Client: My target is a DUF2845 domain-containing protein from Thiorhodovibrio, possibly just one domain of it: MNRHRRFMGAGTRLLLLVALWLGFTSGAWALRCGNHLVAEKDPSQKLVRYCGQPASVERLEDRRAVQAFDRQVGGYVTTFESIPYEIWTYNFGPQRFMMRITVREGLITRIESAGYGY

My starting antibody Fv is: VH: QVQLQESGPGLVKPSETLSVTCTVSGGSISSIRYRWGWIRQPPGKGLEWIGSIIYKGDTYYNPSLKSRVTISVDTSKNQFSLKLSSVTAADTAVYYCARDDADPDFVPFTGDDDENNHWGQGTLVTVSS VL: DIQMTQSPSTLSASVGDSVTITCRASQSISSYLAWYQQKPGKAPKLLIYKASSLESGVPSRFSGSGSGTEFTLTISSLQPDDFATYYCQQYYNLLSTFGQGTKLEIK

A model of the two together, with the target as the first chain:
């Protein structure tokens, strides 16, 4: 995969900075389970301990470009490695948001609402 | 800091559609944190919840009014609106808009965790021929 | 649907009295209850949220308590300004509901 920044002009950098800034103004969110808050960068074990088992777990992969030495080329070439991650979905009933929680290498990396549960 | 202001027609004829708009200032209607609601009060009577809407457009209505109610959002004007169809004299009331938490357990990690309930001042709508 | 039953419907008291208004939910609402004060011709004013948390600018003579299905609003040392109608509201579920109201009248 040829990885280049298709938005890396001066206007592209400005738009990326504005988008990141607006993402921060949407705030970091936490999930309250009983008397405990669960947030990004927490271990996923904290979810299980305080919030219980998720309603579903989806196992996914990202592709990551890596450099590897190729003897026939006599230099480094780009190859791809699969990096697993999971989406944990919680349903806390119709009065609370369903939560989609991204878990990478045992850590919570994102908490998103997915509308009211059932 | 946040302010909600209702604007409505004052007078609506029976069988027509009542329409009231809430303008939000000092805060964004596009936040997923909040839900936006309508409440009414007939003269001399108690408060009746009509319905609410969240940023993504999901709506929740009082079952007794559900067949006649539509709540919508205009994010470009930072407004949300109530339409109540087929009105009768029983729909004469002061109409209030309000803001409330969408999920009290989905909170800002580094922000204020307090209740953030706000009401407009209300607008009277009279249904009369 | 969660029904909120408020009692009493009317309460007579004198300046300086302490009074208690009760709100009962038809099922548990945890602590997701608010209390409002309303004077004639005015919008309702939030007094208490989360059953017991005092809204900013509300006098400390107002207090709320309760959890689950039974809640109380207590007004200690009544002032003339406190004679009004009081409503409870549950906001536990998506179909929010109000109590019928309690009119607090001067004796």
């Amino acid at each position: 995969m040829n990885r280049h920044r298709r938005f890396m002009g001066a206007g592209t950098r400005l738009l990326l900075l504005v988008a990141l800034w607006l993402g921060f103004t949407s705030g970091a969110w936490a999930l309250r389970c009983g008397n405990h808050l669960v947030a990004e960068k927490d271990p996923s074990q904290k979810l299980v301990r305080y919030c219980g088992q998720p309603a579903s777990v989806e196992r996914l992969e990202d592709r990551r470009a890596v450099q590897a030495f190729d003897r026939q080329v006599g230099g480094y070439v780009t190859t791809f490695e699969s990096i697993p991650y999971e989406i944990w979905t919680y349903n806390f009933g119709p009065q609370r948001f369903m939560m989609r929680i991204t878990v990478r290498e045992g850590l919570i990396t994102r908490i998103e609402s997915a509308g009211y549960g059932y | 800091q946040v302010q909600l202001q209702e604007s409505g027609p004052g007078l609506v004829k029976p069988s027509e559609t009542l329409s009231v708009t809430c303008t939000v200032s000092g805060g964004s209607i596009s936040s997923i944190r909040y839900r936006w609601g309508w409440i009414r009060q007939p003269p001399g009577k108690g408060l009746e919840w009509i319905g609410s809407i969240i940023y993504k457009g999901d709506t929740y209505y009082n079952p007794s009014l559900k067949s006649r109610v539509t709540i919508s959002v205009d994010t470009s004007k930072n407004q949300f609106s109530l339409k109540l169809s087929s009105v009768t004299a029983a729909d004469t009331a002061v109409y209030y808009c309000a803001r409330d938490d969408a999920d009290p357990d989905f909170v800002p990690f580094t922000g204020d965790d307090d209740e953030n309930n706000h009401w407009g001042q209300g607008t009277l709508v009279t249904v009369s021929s | 649907d969660i029904q909120m039953t408020q009692s009493p419907s009317t309460l007579s008291a004198s300046v300086g009295d302490s009074v208690t208004i009760t709100c009962r939910a038809s099922q548990s609402i945890s602590s997701y209850l608010a209390w409002y004060q309303q004077k004639p011709g005015k919008a309702p004013k939030l007094l208490i949220y989360k059953a017991s948390s005092l809204e900013s600018g509300v006098p400390s003579r107002f207090s709320g308590s309760g959890s689950g299905t039974e809640f109380t609003l207590t007004i200690s040392s009544l002032q003339p300004d406190d004679f009004a109608t009081y409503y409870c509201q549950q906001y536990y579920n998506l179909l929010s509901t109000f109590g019928q109201g309690t009119k607090l009248e001067i004796k």

Where do they meet?

Consultant: Along target strands bearing W29, A30, R32, F97 and M99, and loops bearing A28, E40, Q95, R96 and Y116. CDR-H3 pairs its backbone with the A28 to R32 stretch. Binder residues carry H: or L: for heavy or light chain, numbered sequentially along each, while target residues have no prefix. All structures and binding changes here come from computation, with no measurement to confirm them.

Client: What about H:K56F with H:D105Y?

Consultant: That variant is predicted to bind much worse, with no reliable pose. H:K56 in CDR-H2 only grazes S113, but H:D105 in CDR-H3 forms salt bridges with R32 and R96. Losing that charge is the likelier cause.

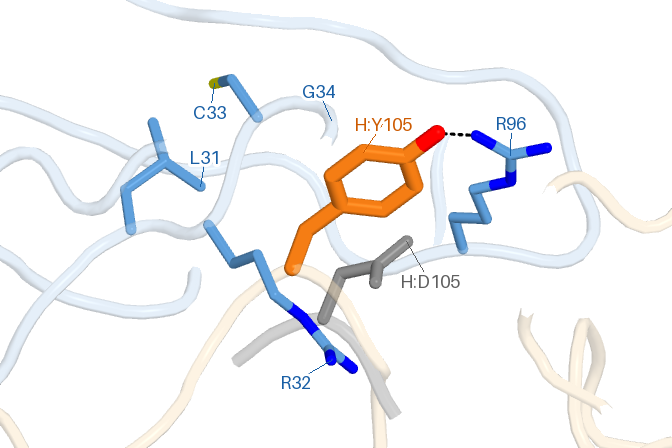
H:D105Y near R32 and R96, with the old side chain gray, the new one orange and target residues blue. Here and below, any dashes link polar atoms that lie close in one sampled model; the text counts only contacts that most of the models share.

Client: And H:F109K with H:D114E, both in CDR-H3?

Consultant: The model makes this far more likely to bind, so it becomes the running best. H:K109 keeps the phenylalanine's backbone hydrogen bond to A28 and contact with A39, and in a shifted pose adds a hydrogen bond to the E40 backbone. Lysine plausibly suits this acidic edge. Position H:114 makes no lasting contact either way, though the mutations aren't tested separately.

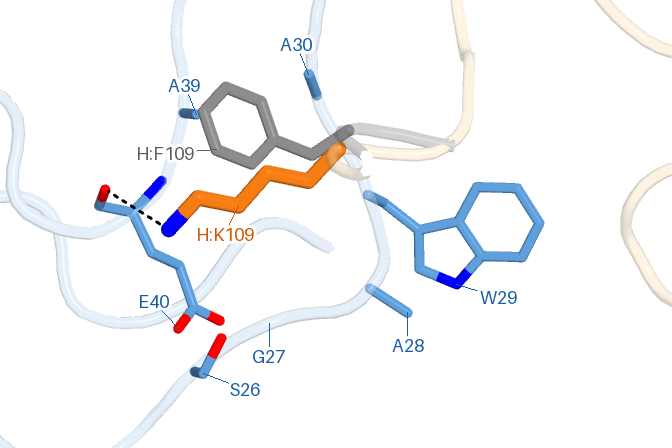
H:F109K near A28, A39 and E40.

Client: On that background, H:R33E and H:D103Y?

Consultant: They are predicted to be strongly deleterious, leaving no trustworthy pose. H:R33 in CDR-H1 lies against W29. H:D103 pairs with R96 and hydrogen-bonds to the F97 backbone, a double role that bulky, neutral tyrosine probably cannot fill.

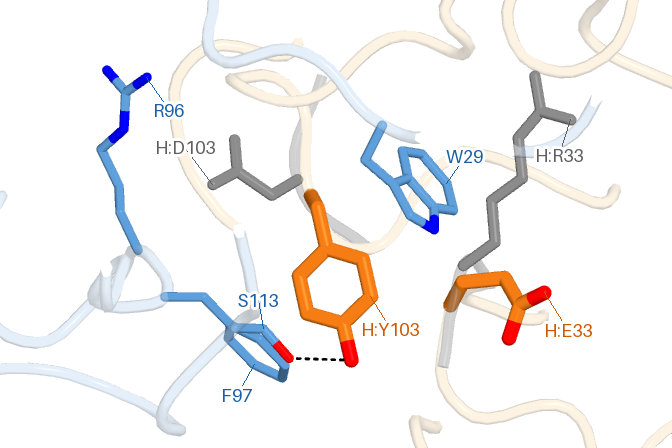
H:D103Y and H:R33E near W29, R96 and F97.

Client: How about H:I32H with H:F106V?

Consultant: This variant is predicted to bind better and takes over as the running best. Lost packing hardly explains that: histidine only brushes F97, where isoleucine rested, and valine keeps W29 and M99 but loses F97 and S113. The shifted pose may compensate, as H:K109 gains a salt bridge to E40, and H:P104 and L:Y32 meet R96.

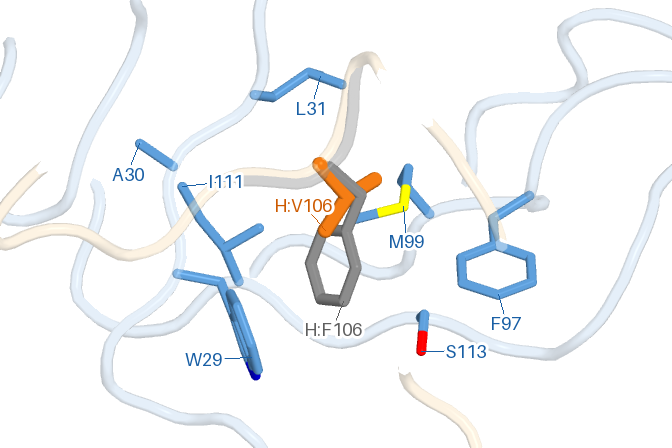
H:F106V near W29, F97 and M99.

Client: Next, H:P108S and H:K109L?

Consultant: Binding is far less likely, by the model. Position H:108 has little contact before or after. Leucine keeps the backbone bond to A28 but cannot pair with E40, and light-chain contacts with Q95 and R96 drop away. The lost charge or a looser loop could be responsible.

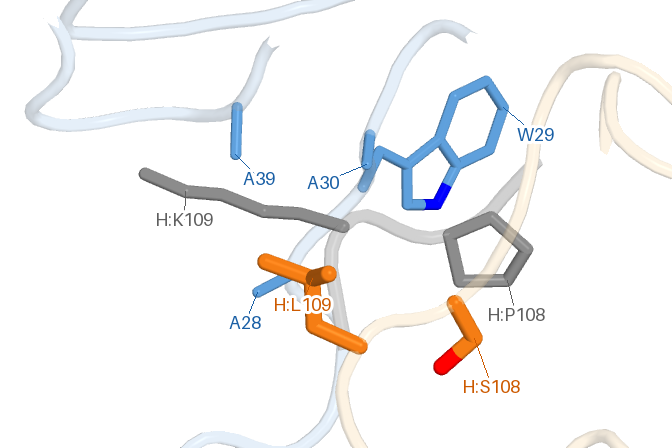
H:K109L and H:P108S near A28, W29 and A30, with the old binder laid onto the new pose.

Client: What do H:D103P and H:P104G do?

Consultant: They are predicted to be highly deleterious, and no dependable pose emerges. The aspartate's bonds to R96 and F97 are forfeited, along with the proline ring against R96. Moving a proline probably also reshapes the loop.

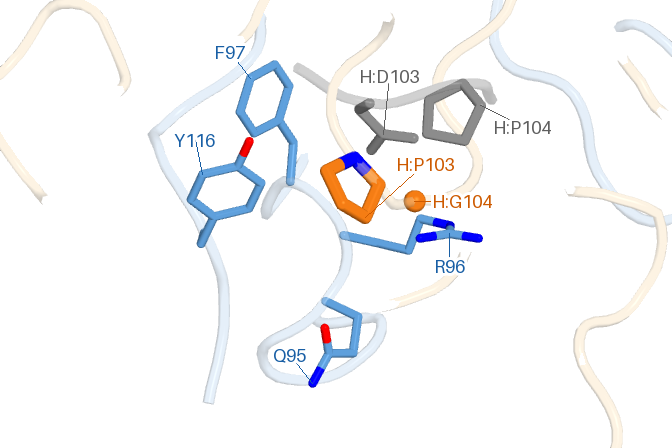
H:D103P and H:P104G near R96 and F97, laid onto the earlier pose.

Client: And H:D103E with L:N93D?

Consultant: The pair is predicted to bind far worse, without a credible pose. Glutamate keeps the charge, but may be too long to engage both R96 and the F97 backbone. The new acid in CDR-L3, where L:N93 touches Q95, could also contribute.

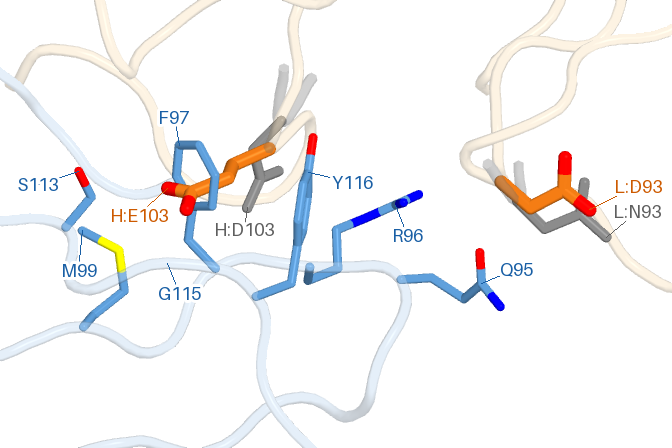
H:D103E and L:N93D near Q95, R96 and F97, laid onto the earlier pose.

Client: In the light chain, L:Y32E and L:N93Q?

Consultant: By the model, that variant is much less likely to bind. Glutamine still touches Q95, while CDR-L1 trades tyrosine packing on R96 for a salt bridge to R32, and the pose moves. The new bridge apparently doesn't repay the disruption.

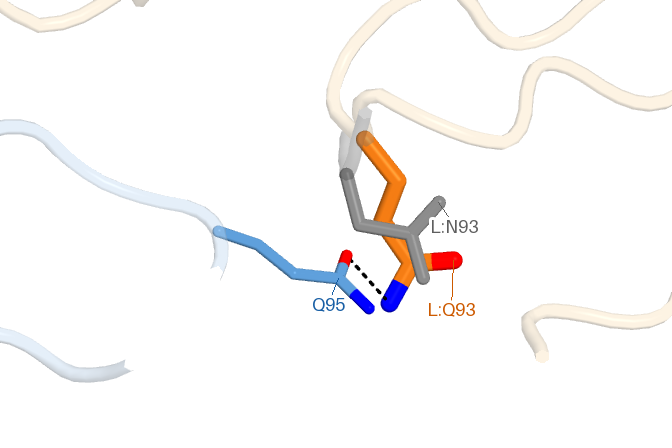
L:N93Q beside Q95, with the old binder laid onto the new pose.

Client: What about H:D105S, H:K109R and L:Y32F?

Consultant: Together they are predicted to be severely deleterious, with no convincing pose. Arginine keeps the charge facing E40 and phenylalanine keeps the ring by R96, so I suspect the serine, which gives up the salt bridges to R32 and R96.

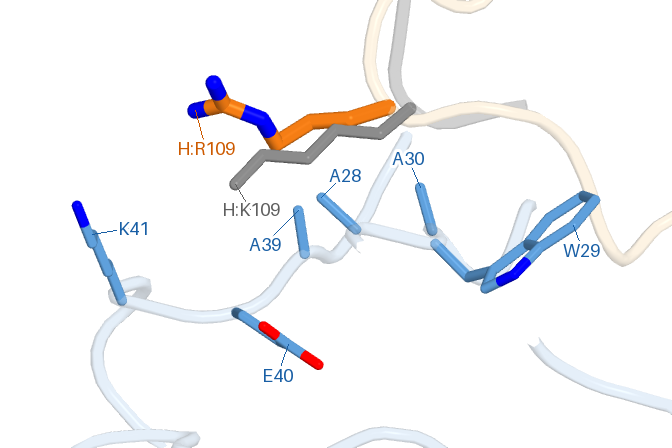
H:K109R near A28, W29 and E40.

Client: Then H:R33I, H:A102L and H:P108M?

Consultant: This set is predicted to bind much worse, and its placement is unresolved. H:R33 contacts W29, and H:P108 only skims the target. H:A102 sits against F97 with its backbone bonded to Y116, so leucine may crowd that spot.

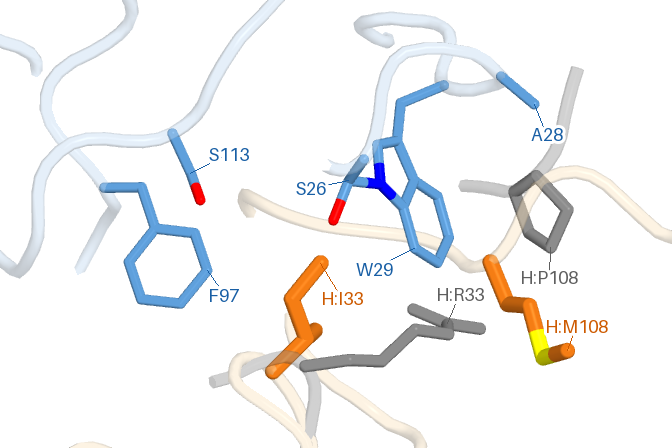
H:P108M and H:R33I near A28, W29 and F97, laid onto the earlier pose.

Client: And H:D103S, L:Y32F and L:Y92W?

Consultant: The model finds binding far less likely and settles on no pose. All three original residues engage R96: H:D103 by charge, L:Y32 by packing and L:Y92 by a backbone hydrogen bond. Serine is short but neutral, so the missing salt bridge is a plausible cause.

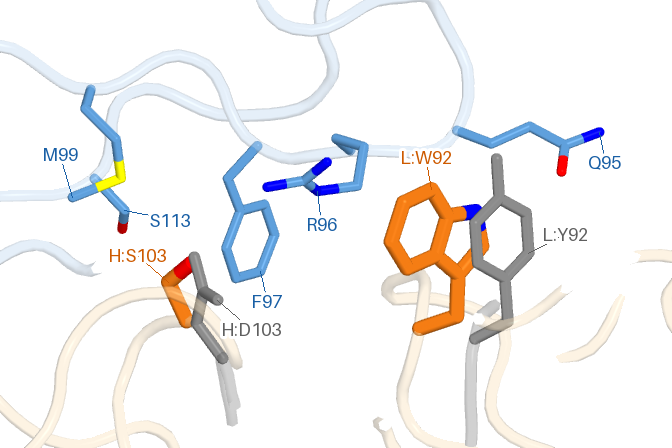
H:D103S and L:Y92W near Q95, R96 and F97.

Client: How do H:I54L, H:K109L and L:Y92L fare?

Consultant: They are predicted to bind far worse, with no firm pose. Leucine again removes the partner for E40, while the other mutations alter residues touching Y116 and R96. Their shares can't be separated.

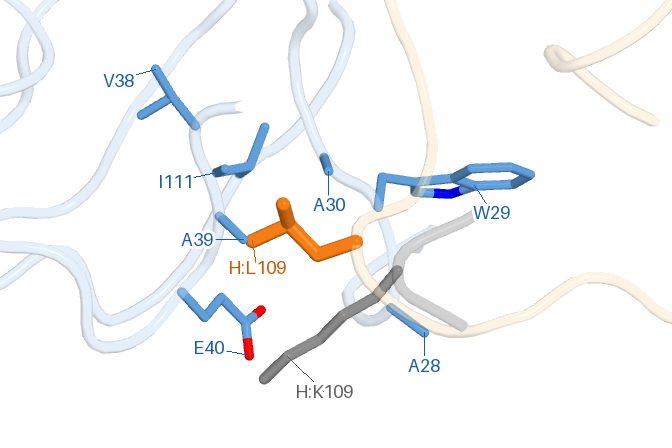
H:K109L near A28, A39 and E40, laid onto the earlier pose.

Client: What about H:H32I, H:D101L and H:V106F?

Consultant: This combination is predicted to be beneficial and becomes the running best. H:L101 packs on W29, where aspartate had no stable contact, and H:Y34 joins it. H:F106 spreads across W29, A30, F97, M99 and I111, while H:I32 only grazes the target and the E40 salt bridge is lost. Two mutations are reversions, so only H:D101L separates this from the earlier H:F109K, H:D114E design. Its predicted advantage over that design probably comes from covering the tryptophan with a nonpolar side chain.

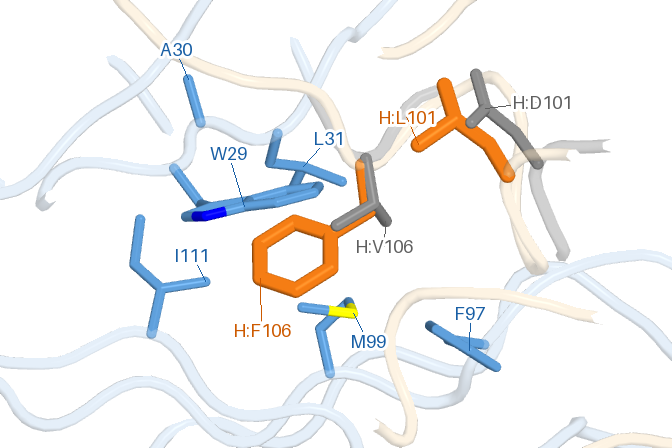
H:V106F and H:D101L near W29, F97 and M99.

Client: From there, H:R33I, H:P108N and H:E114D?

Consultant: The variant is predicted to be neutral, so the running best stays. Both H:I33 and H:N108 still lie against W29, and H:114 loses only a glancing touch. H:Y34 and H:L101 slip off W29, while H:V107 gains packing on A30. The three mutated positions seem tolerant, at least together.

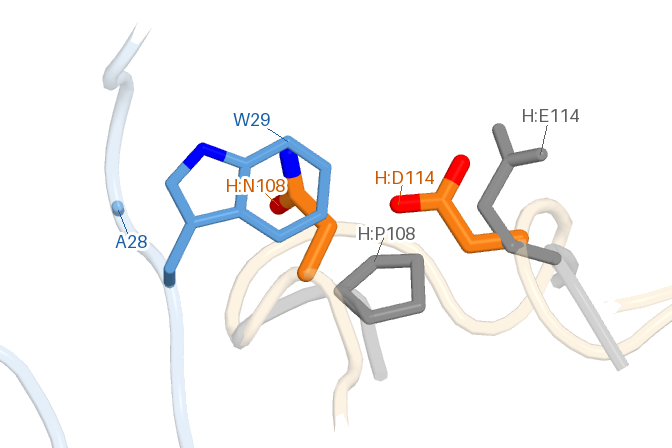
H:P108N and H:E114D near A28 and W29.

Client: And H:R35L, H:L101V and H:D112E?

Consultant: They are predicted to bind worse. H:35 skims Y116 either way, and H:112 stays out of steady contact. Valine loses leucine's contact with W29, probably because it is shorter, and packing by H:Y34, H:I54 and H:P104 also goes.

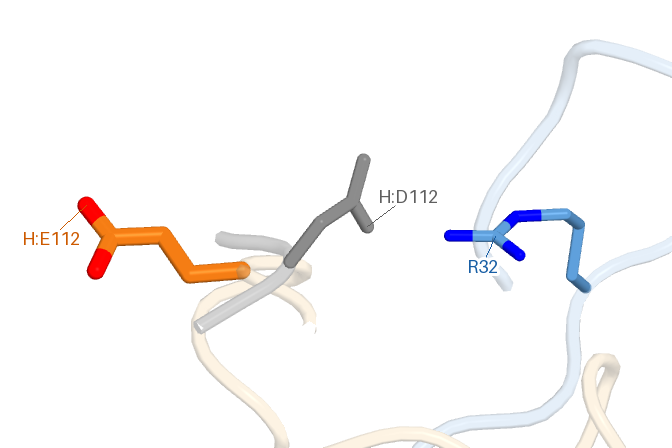
H:D112E near R32.

Client: What about H:P104F with H:D105G?

Consultant: Binding becomes much less likely, by the model, with no reliable pose. Proline's fit against R96 and aspartate's bridges to both arginines are removed, and the loop probably grows floppier.

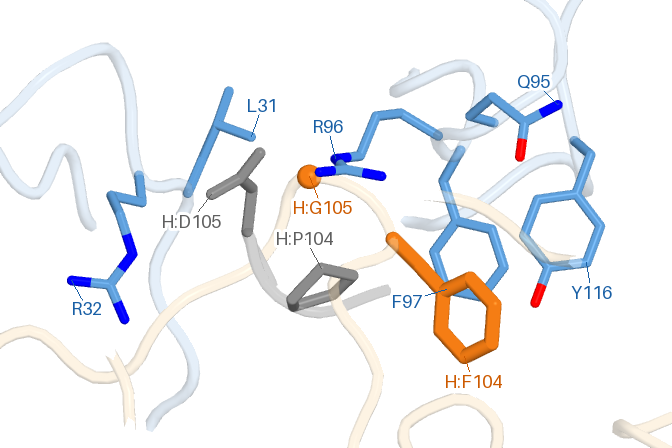
H:P104F and H:D105G near R32 and R96, laid onto the earlier pose.

Client: Which design comes out best overall?

Consultant: The one carrying H:D101L, H:F109K and H:D114E. It has a confidently modelled interface and is predicted to bind far better than the start.

Its sequence is: VH: QVQLQESGPGLVKPSETLSVTCTVSGGSISSIRYRWGWIRQPPGKGLEWIGSIIYKGDTYYNPSLKSRVTISVDTSKNQFSLKLSSVTAADTAVYYCARDLADPDFVPKTGDDEENNHWGQGTLVTVSS VL: DIQMTQSPSTLSASVGDSVTITCRASQSISSYLAWYQQKPGKAPKLLIYKASSLESGVPSRFSGSGSGTEFTLTISSLQPDDFATYYCQQYYNLLSTFGQGTKLEIK

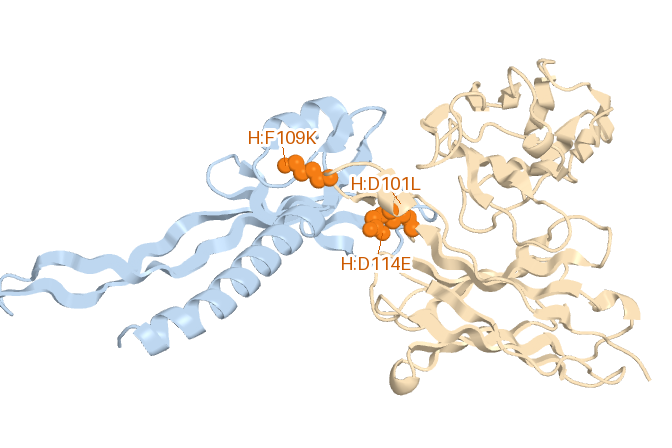
The final complex, target pale blue and binder pale orange, with side chains that differ from the start as orange spheres.

Client: So what does this target want?

Consultant: The predictions favor a CDR-H3 that pairs its backbone with A28, A30 and R32 and presents aspartates at H:103 and H:105 to the target's arginines. Every variant replacing either is predicted to bind far worse, though each carries other mutations too.

They also favor leucine at H:101 against W29, and a nonpolar H:106 over W29 and M99, where phenylalanine and valine both feature in predicted gains. Lysine appears to suit H:109 near E40, even without a lasting salt bridge. CDR-H2 and CDR-L3 complete the interface around Q95, R96 and Y116.

The predictions argue against replacing those aspartates, even with glutamate at H:103, and more tentatively against enlarging H:A102, losing H:P104, putting leucine at H:109 or adding acids at L:32 and L:93.